# Interface replacements in a minibinder against dihydrofolate reductase

The starting design was a 94-residue helical minibinder modelled against dihydrofolate reductase from Alphaproteobacteria. Nothing was measured in the laboratory: all structures and outcomes were computational predictions.

Target sequence: MDHRPLISLVVARSKNGVIGCDNRLPWNVPSDLKRFKEITFGHPIVMGRNTFESIGRALPGRTNIVVSRDTAVCHGEKFNGVELYDSLDRAIVRAEDVCRQTGRDEIMVIGGGEVFNALLSRADKVYLTEINVDIRDADAVYFSADFGGWIKSQSIVVFEAGDQFSSEFTVYQKEALSWKVGPEPIPRIAAE

Starting binder sequence: MSELLRFIEIIIEMVEEAEDEDALIMIAANIYDVIKHEGKNLPPEVLQRLKQAYKEIMEILREEGLSVEEYKEKMLEKLREFKEFLEEFIAEHQ

Structure prediction before any mutation:
């Protein structure tokens, strides 16, 4: 019990900060989906109800923790294997317990915008994928937080077979915990 | 309507390229989002068929013990059935 598990945000957004919207066409970036699984698998994942409703079932291999102000309306087969909490603070306490029980050191926060914004000041890491597209939609949900004061510990440009758009994957870590930072940040030119 | 057809074609391509269960689940989430955010702008018959396809896809994804290829095959069947319906609907309403 040396320290609290890290709170990590796992974010995919467009160049102009859109994380969800009334999209008519999805972006097709399979490399981001694969990376999302790699980052989150085996960890507790924390999400808002709207994000869970979009996913539609518990993601396998992870403790799925859903925050909803009204848990009484969260029932049915899609909620099988999901843990429901009516406050974000209690969801985080539960995620910390799961980390201790499983030997994991990271809580993975996967959205949506309200949850990201509520936890931003408490976050220790951000796994950010920026998809190289601008989304212009009146109903767009934004997460436009700037991580300029954070340490880049990893940064790569990805454009794999099947990706509709290139993306930039960056890991940001809070400066105050530099002894917990992983390998030195990848220079922008090393993305070759 | 042609936008929805392009959307379904993209979804089919994404499912064909998917390599694991996680990818399939996340691809299906795009259908939910269209229903939720664009559903009121669709003809009722199209919306009903899209909702039915989504329901069947989620039933498939909630089955345990399938291989990734089995999930893909079953999902593609439902998606292609909807695509065929949509193509006929568009042709009848030209």
């Amino acid at each position: 019990m040396d320290h609290r598990p890290l709170i990590s945000l796992v974010v995919a957004r467009s160049k102009n900060g859109v994380i969800g919207c009334d999209n008519r066409l999805p972006w097709n970036v399979p490399s981001d989906l694969k990376r999302f699984k790699e980052i989150t698998f085996g960890h507790p994942i924390v999400m808002g109800r709207n994000t869970f409703e979009s996913i539609g079932r518990a993601l396998p291999g992870r403790t799925n923790i859903v925050v909803s102000r009204d848990t009484a309306v969260c029932h049915g087969e899609k909620f099988n294997g999901v843990e429901l909490y009516d406050s974000l603070d209690r969801a985080i306490v539960r995620a910390e317990d799961v980390c201790r029980q499983t030997g994991r050191d990271e809580i993975m926060v996967i959205g949506g915008g309200e949850v990201f914004n509520a936890l931003l000041s408490r976050a220790d890491k951000v796994y950010l994928t920026e998809i190289n597209v601008d989304i212009r939609d009146a109903d767009a949900v934004y997460f436009s937080a700037d991580f300029g004061g954070w340490i880049k510990s990893q940064s790569i440009v990805v454009f794999e077979a099947g990706d509709q758009f290139s993306s930039e994957f960056t890991v940001y870590q809070k400066e105050a915990l530099s002894w917990k930072v992983g390998p030195e940040p990848i220079p922008r030119i090393a993305a070759e | 309507m042609s936008e929805l057809l392009r959307f379904i074609e993209i979804i089919i391509e994404m499912v064909e390229e998917a390599e694991d269960e996680d990818a399939l689940i996340m691809i299906a989430a795009n259908i939910y989002d269209v229903i939720k955010h664009e559903g009121k702008n669709l003809p009722p018959e199209v919306l009903q068929r899209l909702k039915q396809a989504y329901k069947e896809i989620m039933e498939i994804l909630r089955e345990e013990g399938l291989s990734v290829e089995e999930y893909k095959e079953k999902m593609l069947e439902k998606l292609r059935e909807f695509k065929e319906f949509l193509e006929e609907f568009i042709a009848e309403h030209q």

Helix 2 of the binder formed the centre of the interface. At its beginning, Glu21 and Asp22 made salt bridges with target Arg57 and Arg62, respectively. Binder Ile25 lay against target Arg57, Leu59 and Pro60, and binder Met26 against target Leu33 and Ile55. Further along, binder Tyr32 and Asp33 met target Ser54, and binder His37 reached target Asp22.

On one flank, helix 1 covered target Leu25, Pro26 and Asn28, and the acidic loop after it paired with target Lys34 and Lys37. On the other, helix 3 met target Gly56, Arg57 and Lys78. Each mutant was made from, and compared with, the baseline, meaning the best design up to that point. All replacements were in the binder.

## Helix 2 and its surroundings

The mutant p.Ile11Leu + p.Ala29Phe underperformed the starting design by a wide margin in silico. Ile11 had only grazed target Pro26, and Ala29 target Ser54 and Ile55. With both replaced, the binder could not be placed reliably. A phenyl ring may have been too large for position 29, although the replacements were not tested separately.

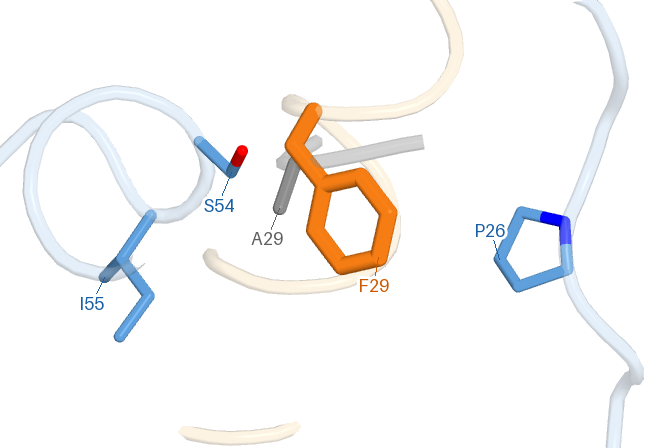
The p.Ala29Phe site with target Pro26, Ser54 and Ile55; in close-ups the old side chain is gray, the new one orange and target residues blue. Only one of the repeated predictions is pictured each time, with dashes for its possible hydrogen bonds; the text goes by what most predictions agree on, which may be fewer bonds.

With p.His37Asn + p.Glu38Met, predicted binding was improved, and this mutant became the baseline. Asn37 kept the contact with target Asp22 and added a backbone-to-backbone hydrogen bond with target Asn23. Whereas Glu38 had hardly reached this loop, Met38 lay along target Asn23, Arg24 and Leu25, a surface that plausibly suited a flexible, nonpolar chain. Elsewhere, binder Ile10 and Asn30 gained contacts with target Asn28, and binder Met14 with target Pro30. The gain could be assigned only to the pair.

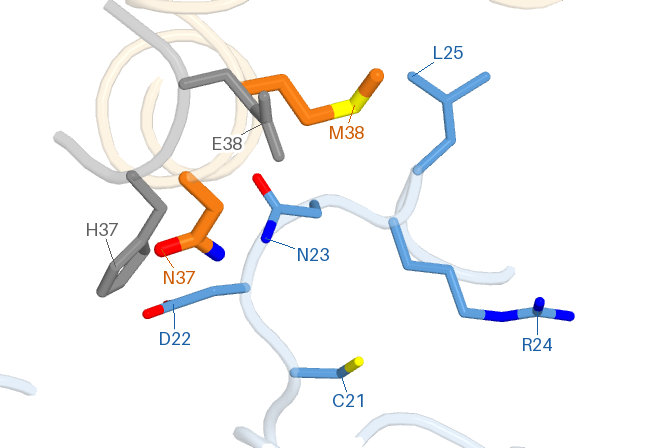
The p.His37Asn + p.Glu38Met replacements beside the target loop from Cys21 to Leu25.

The single mutant p.Ala29Lys was predicted to bind far more weakly and was discarded. Alanine had made only slight contact with target Ser54 and Ile55, yet lysine left no dependable model of the complex. As with phenylalanine, this suggested a tight space, here with the added cost of burying a charge.

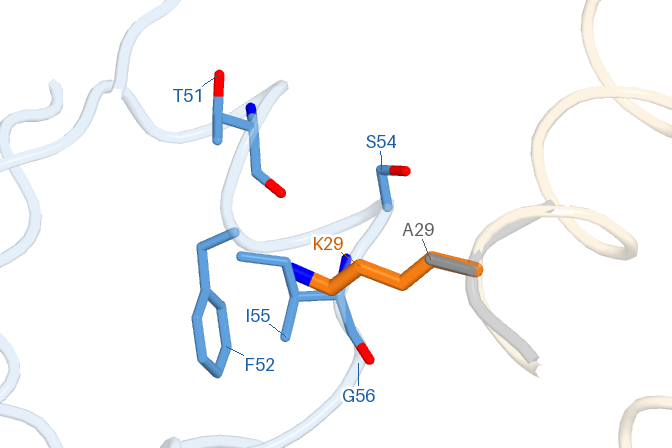
The p.Ala29Lys mutant laid onto the earlier design's pose, with target Thr51, Phe52, Ser54, Ile55 and Gly56.

Predicted binding was sharply reduced by p.Asp22Tyr. Binder Asp22 had rested against target Lys37 while forming its salt bridge with target Arg62, and the mutant had no well-defined binding mode. A bulky, neutral ring was probably a poor substitute for a small carboxylate between these basic residues, and aspartate was retained.

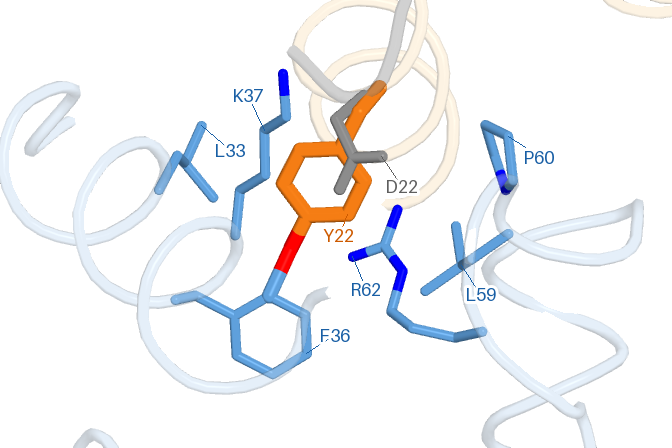
The p.Asp22Tyr site among target Leu33, Phe36, Lys37, Leu59, Pro60 and Arg62.

The p.Asn37Gln mutant underperformed in silico and was set aside. Gln37 only brushed target Asp22 and Asp137, and the backbone hydrogen bond with target Asn23 disappeared. Binder Val34 also lost its packing against target Leu25 and Pro26, as did binder Met38 against target Asn23. In this background, lengthening the side chain by one methylene group appeared to disturb the fit of the neighbouring helical turns.

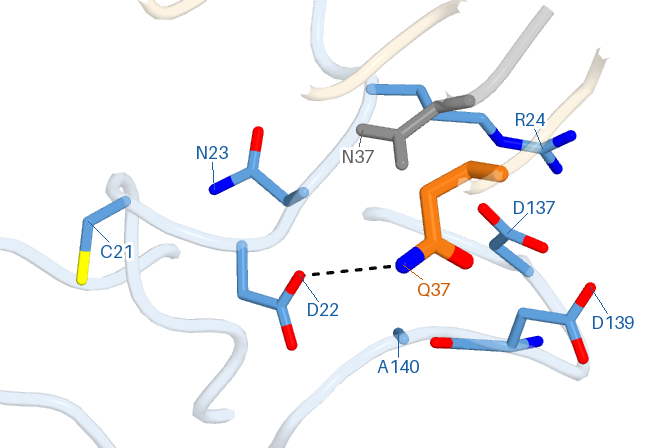
The p.Asn37Gln site with target Cys21 to Arg24, Asp137, Asp139 and Ala140.

The combination p.Ala23Met + p.Asn30Leu was predicted to bind more tightly and was carried forward. Ala23 had lacked any consistent partner, whereas Met23 reached target Leu33 and Lys34. Leu30 stayed against target Pro26 but gave up the hydrogen bond that Asn30 had made with target Asn28. Added nonpolar contact may have outweighed that loss, though the share of each replacement was unknown.

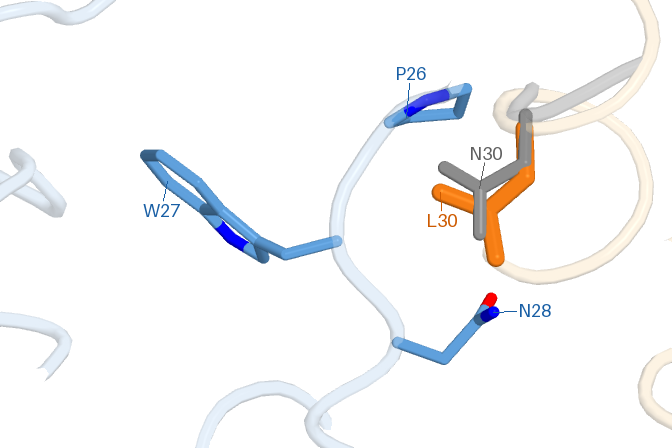
The p.Asn30Leu replacement beside target Pro26, Trp27 and Asn28.

## Helix 1 and target Asn28

Introducing p.Ile10Arg improved predicted binding and gave a new baseline. Ile10 had packed against target Asn28, while Arg10 made only glancing contact with target Asn28 and Gln164. The contacts therefore did not explain the gain.

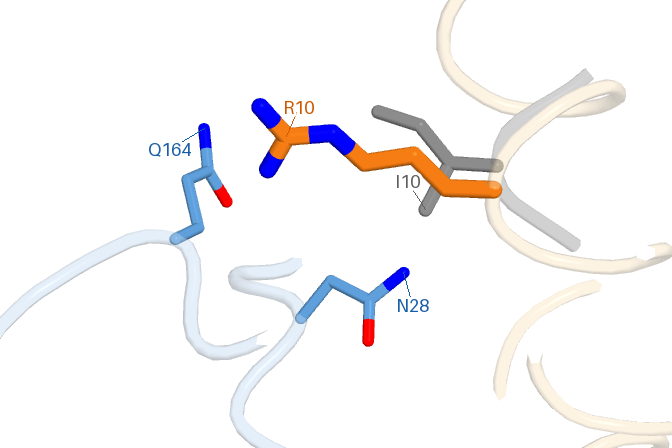
The p.Ile10Arg replacement with target Asn28 and Gln164.

Next, p.Ile11Gln + p.Lys51Gln outperformed that baseline in silico, and both replacements were kept. Ile11 had been at the margin of target Asn28, whereas Gln11 formed a hydrogen bond with it, and binder Arg10 now settled against the same residue. Position 51, in helix 3, had no persistent target contact before or after. An amide facing a polar loop residue was a plausible source of the improvement, but an effect of removing the lysine charge could not be excluded.

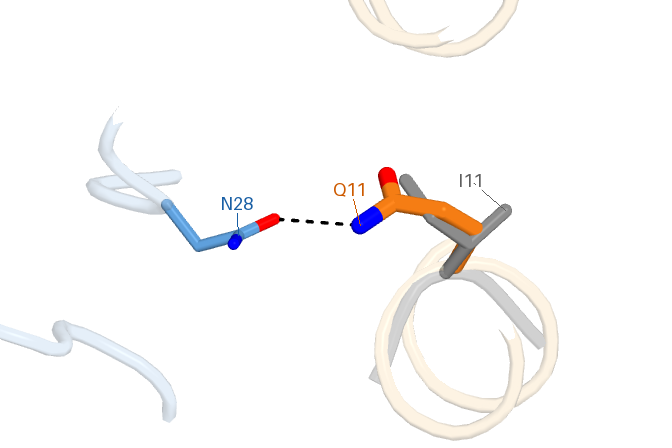
The p.Ile11Gln replacement beside target Asn28.

## The middle and ends of helix 2

Predicted binding was essentially unchanged by p.Met26Phe, so methionine stayed. In the baseline, Met26 contacted target Leu33, and the phenyl ring extended this to target Phe36 and Leu59. Binder Ile25 also gained contact with target Ile55, and binder Asn37 a hydrogen bond to the backbone of target Cys21. This hydrophobic patch seemed to have room for a ring, but the additional contacts brought no clear benefit.

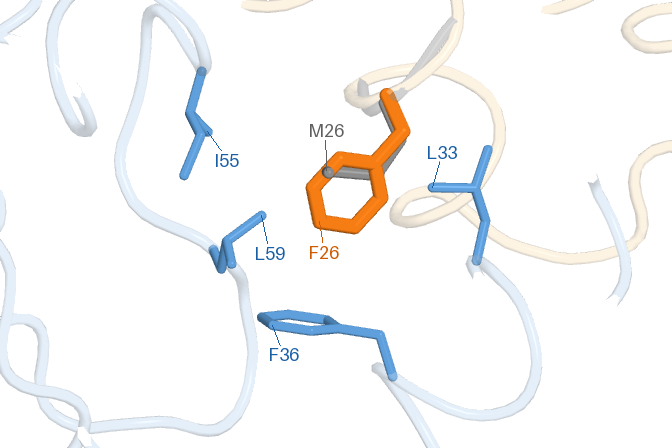
The p.Met26Phe site among target Leu33, Phe36, Ile55 and Leu59.

For p.Glu21Trp + p.Met38Trp, much weaker binding was predicted, and neither replacement was kept. Trp21 lay against target Arg57 and Pro60 but could not reproduce the glutamate's salt bridge. Trp38 covered the same target residues as methionine, Asn23 to Leu25. Binder Met26 gained contact with target Phe36 and Leu59, while binder Arg62 lost contact with target Lys78. The missing charge pair, the added bulk or both could have been responsible.

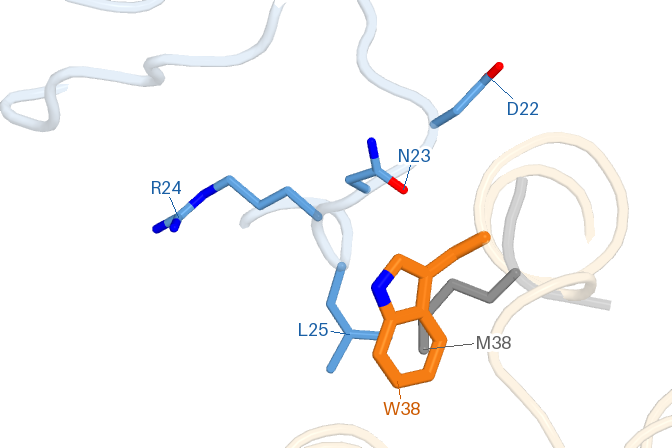
The p.Met38Trp replacement beside target Asp22, Asn23, Arg24 and Leu25.

The mutant p.Lys40Arg + p.Asn41His performed about as well as the baseline in silico and was not adopted. Position 40 exchanged a marginal contact with target Asn23 for one with target Asp22. His41 preserved the hydrogen bond that Asn41 had made to target Asn23 and also packed against that residue. This edge of the interface appeared to accept alternative polar side chains.

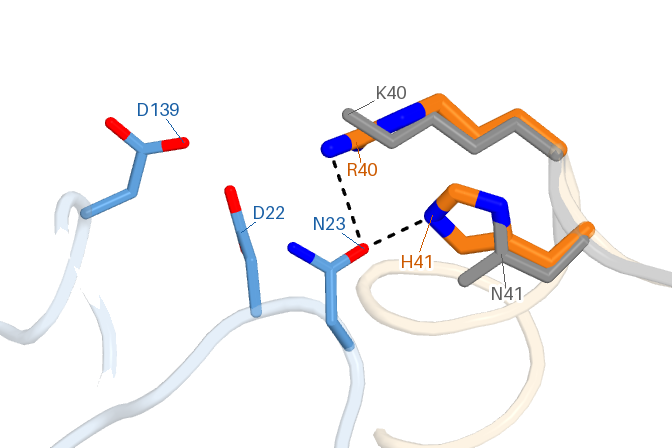
The p.Lys40Arg + p.Asn41His replacements with target Asp22, Asn23 and Asp139.

Combining p.Met26Phe + p.Ala29Lys greatly reduced predicted binding, and the baseline stood. Met26 had packed against target Leu33, with Ala29 close to target Ser54 and Ile55, but no credible arrangement emerged for the mutant. Because Phe26 alone had been neutral and Lys29 alone very damaging, lysine was the likely cause.

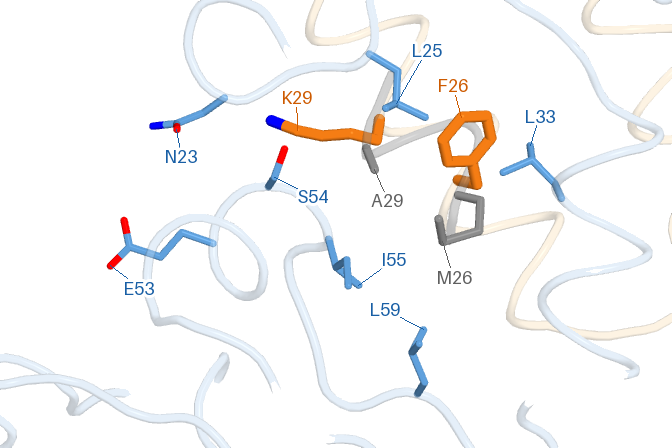
The p.Met26Phe + p.Ala29Lys replacements with target residues including Leu33, Ser54, Ile55 and Leu59.

The p.Asp22Gln + p.Lys40Tyr mutant also underperformed heavily in silico and was dropped. Its position on the target was uncertain, so no new contacts could be assigned. Lys40 had scarcely touched target Asn23, whereas binder Asp22 had paired with target Arg62. Together with the earlier tyrosine result at position 22, this pointed to a need for the negative charge, although Tyr40 may have contributed.

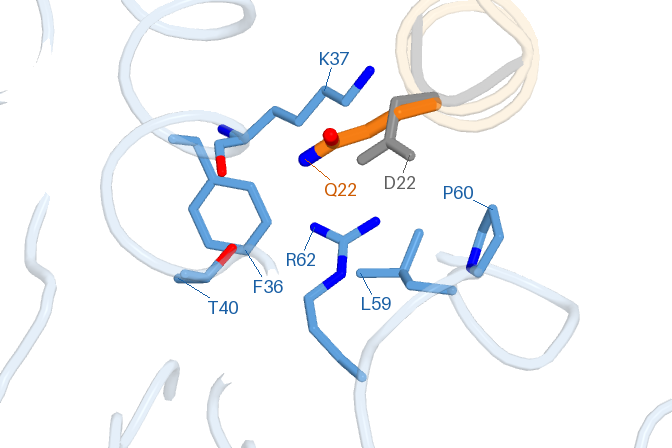
The p.Asp22Gln replacement laid onto the earlier design's pose, with target residues including Lys37, Pro60 and Arg62.

With p.Leu30His, predicted binding stayed about the same, and leucine was retained. Both side chains rested against target Pro26. An imidazole ring can pack against proline much as an aliphatic group can, so covering this residue may have mattered more than strict hydrophobicity.

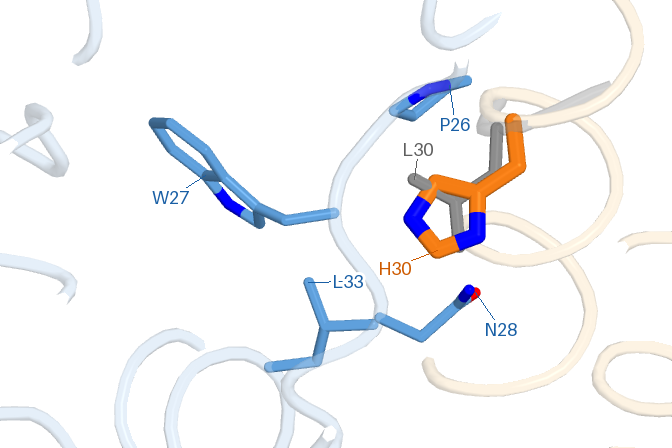
The p.Leu30His site with target Pro26, Trp27, Asn28 and Leu33.

## Helices 2 and 3 around target Ser54 and Arg57

The helix 3 mutant p.Tyr54Phe + p.Leu61Phe was predicted to bind much more weakly and was not carried forward. Binder Tyr54 had lightly touched target Glu53, while Phe54 had no stable partner. Phe61 kept the backbone hydrogen bond to target Arg57 and added packing there. However, binder Asp33 lost its hydrogen bond to target Ser54, and binder Arg62 lost both its bond to the backbone of target Gly56 and its contact with target Lys78. Either replacement might have shifted this flank enough to break those interactions.

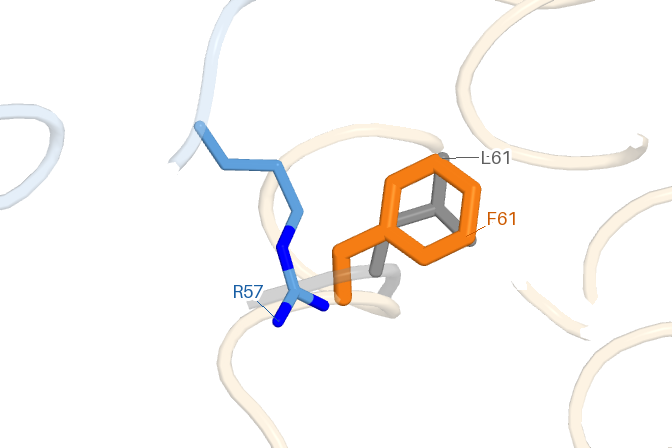
The p.Leu61Phe replacement beside target Arg57.

After p.Met23Trp + p.Met26His, predicted binding fell steeply, and both methionines were kept. They had shared target Leu33, with Met23 also reaching target Lys34, and without them no convincing complex was obtained. A rigid indole at position 23 may have crowded the target helix, or a polar imidazole at position 26 may have suited the hydrophobic patch less well than methionine or phenylalanine.

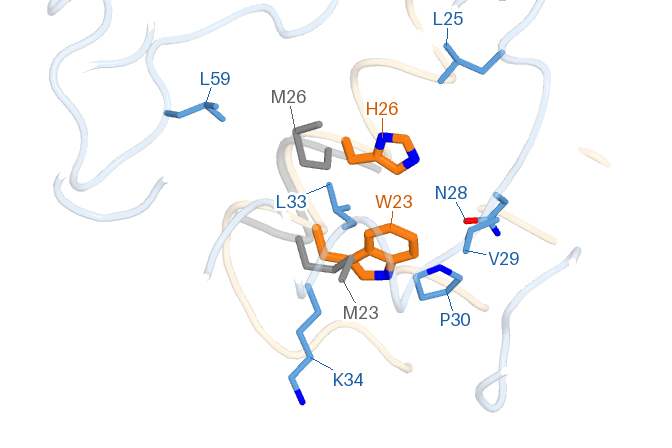
The p.Met23Trp + p.Met26His replacements with target residues including Pro30, Leu33, Lys34 and Leu59.

The conservative pair p.Glu21Asp + p.Asn37Gln underperformed the baseline in silico and was rejected. Asp21 retained the charge but lost the salt bridge with target Arg57, presumably because it was too short. This time Gln37 kept the packing against target Cys21 and Asp22 and the backbone bond with target Asn23, and it added a hydrogen bond to the backbone of target Cys21. The contacts thus pointed to position 21, but Gln37 had been unfavourable on its own and could not be cleared.

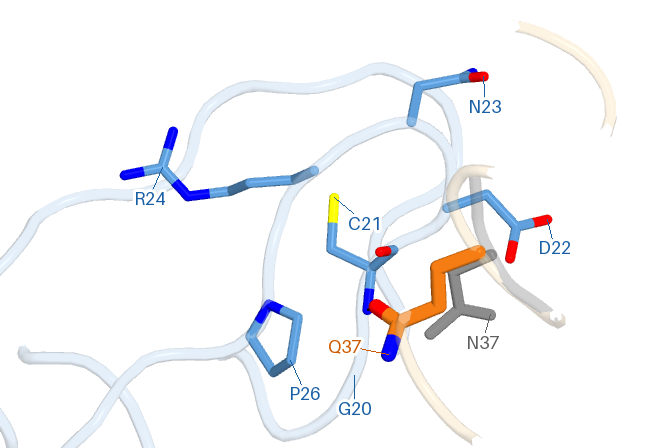
The p.Asn37Gln site with target Gly20 to Arg24 and Pro26.

For p.Leu30Val + p.Asp33Asn, predicted binding was reduced, leaving the baseline in place. Val30 still met target Pro26. Asp33 had packed against that proline and hydrogen-bonded to target Ser54, whereas Asn33 only skimmed both. A carboxylate may have been the better acceptor for the serine, although the smaller side chain at position 30 could also have played a part.

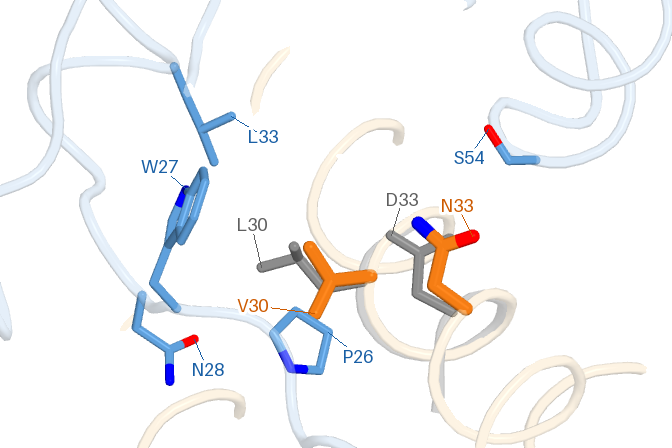
The p.Leu30Val + p.Asp33Asn replacements with target Pro26, Trp27, Asn28, Leu33 and Ser54.

## The interface as a whole

The best design carried p.Ile10Arg + p.Ile11Gln + p.Ala23Met + p.Asn30Leu + p.His37Asn + p.Glu38Met + p.Lys51Gln. It far outperformed the starting design in silico, and its interface was modelled with confidence.

Final binder sequence: MSELLRFIERQIEMVEEAEDEDMLIMIAALIYDVIKNMGKNLPPEVLQRLQQAYKEIMEILREEGLSVEEYKEKMLEKLREFKEFLEEFIAEHQ

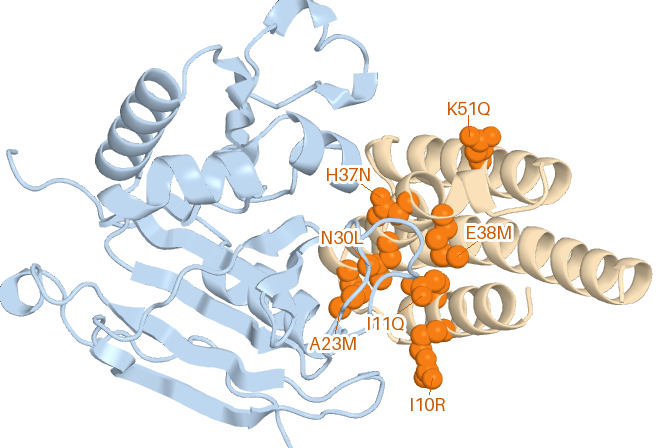
The whole final complex, with the target pale blue, the binder pale orange and side chains that differ from the start as orange spheres.

The predictions favoured an interface carried by helix 2, beginning with acidic residues that faced the target's basic patch. Binder Asp20 in the preceding loop, Glu21 and Asp22 paired with target Lys37, Arg57 and Arg62, respectively. Next came nonpolar side chains at binder positions 23, 25 and 26, over target Leu33, Leu59 and Pro60, with methionine or phenylalanine accepted at 26. The middle of the helix was best served by a small alanine at 29, leucine or histidine at 30 against target Pro26, and aspartate at 33 bonded to target Ser54. Binder Asn37 and Met38 then fitted the target loop from Cys21 to Leu25. On the flanks, the favoured arrangement had polar Arg10 and Gln11 facing target Asn28, and helix 3 keeping its hydrogen bonds to target Gly56 and Arg57.

The predictions argued most directly against lysine at binder position 29, tyrosine at 22 and glutamine at 37. Paired replacements also cautioned, less conclusively, against neutralising position 22 or 33, shortening Glu21, placing histidine at 26, and adding aromatic bulk at 21, 23, 29, 38 or 61. Extra contacts alone did not ensure tighter predicted binding, and the favoured designs extended their contacts while preserving the salt bridges to the target arginines and the close approach of helix 2.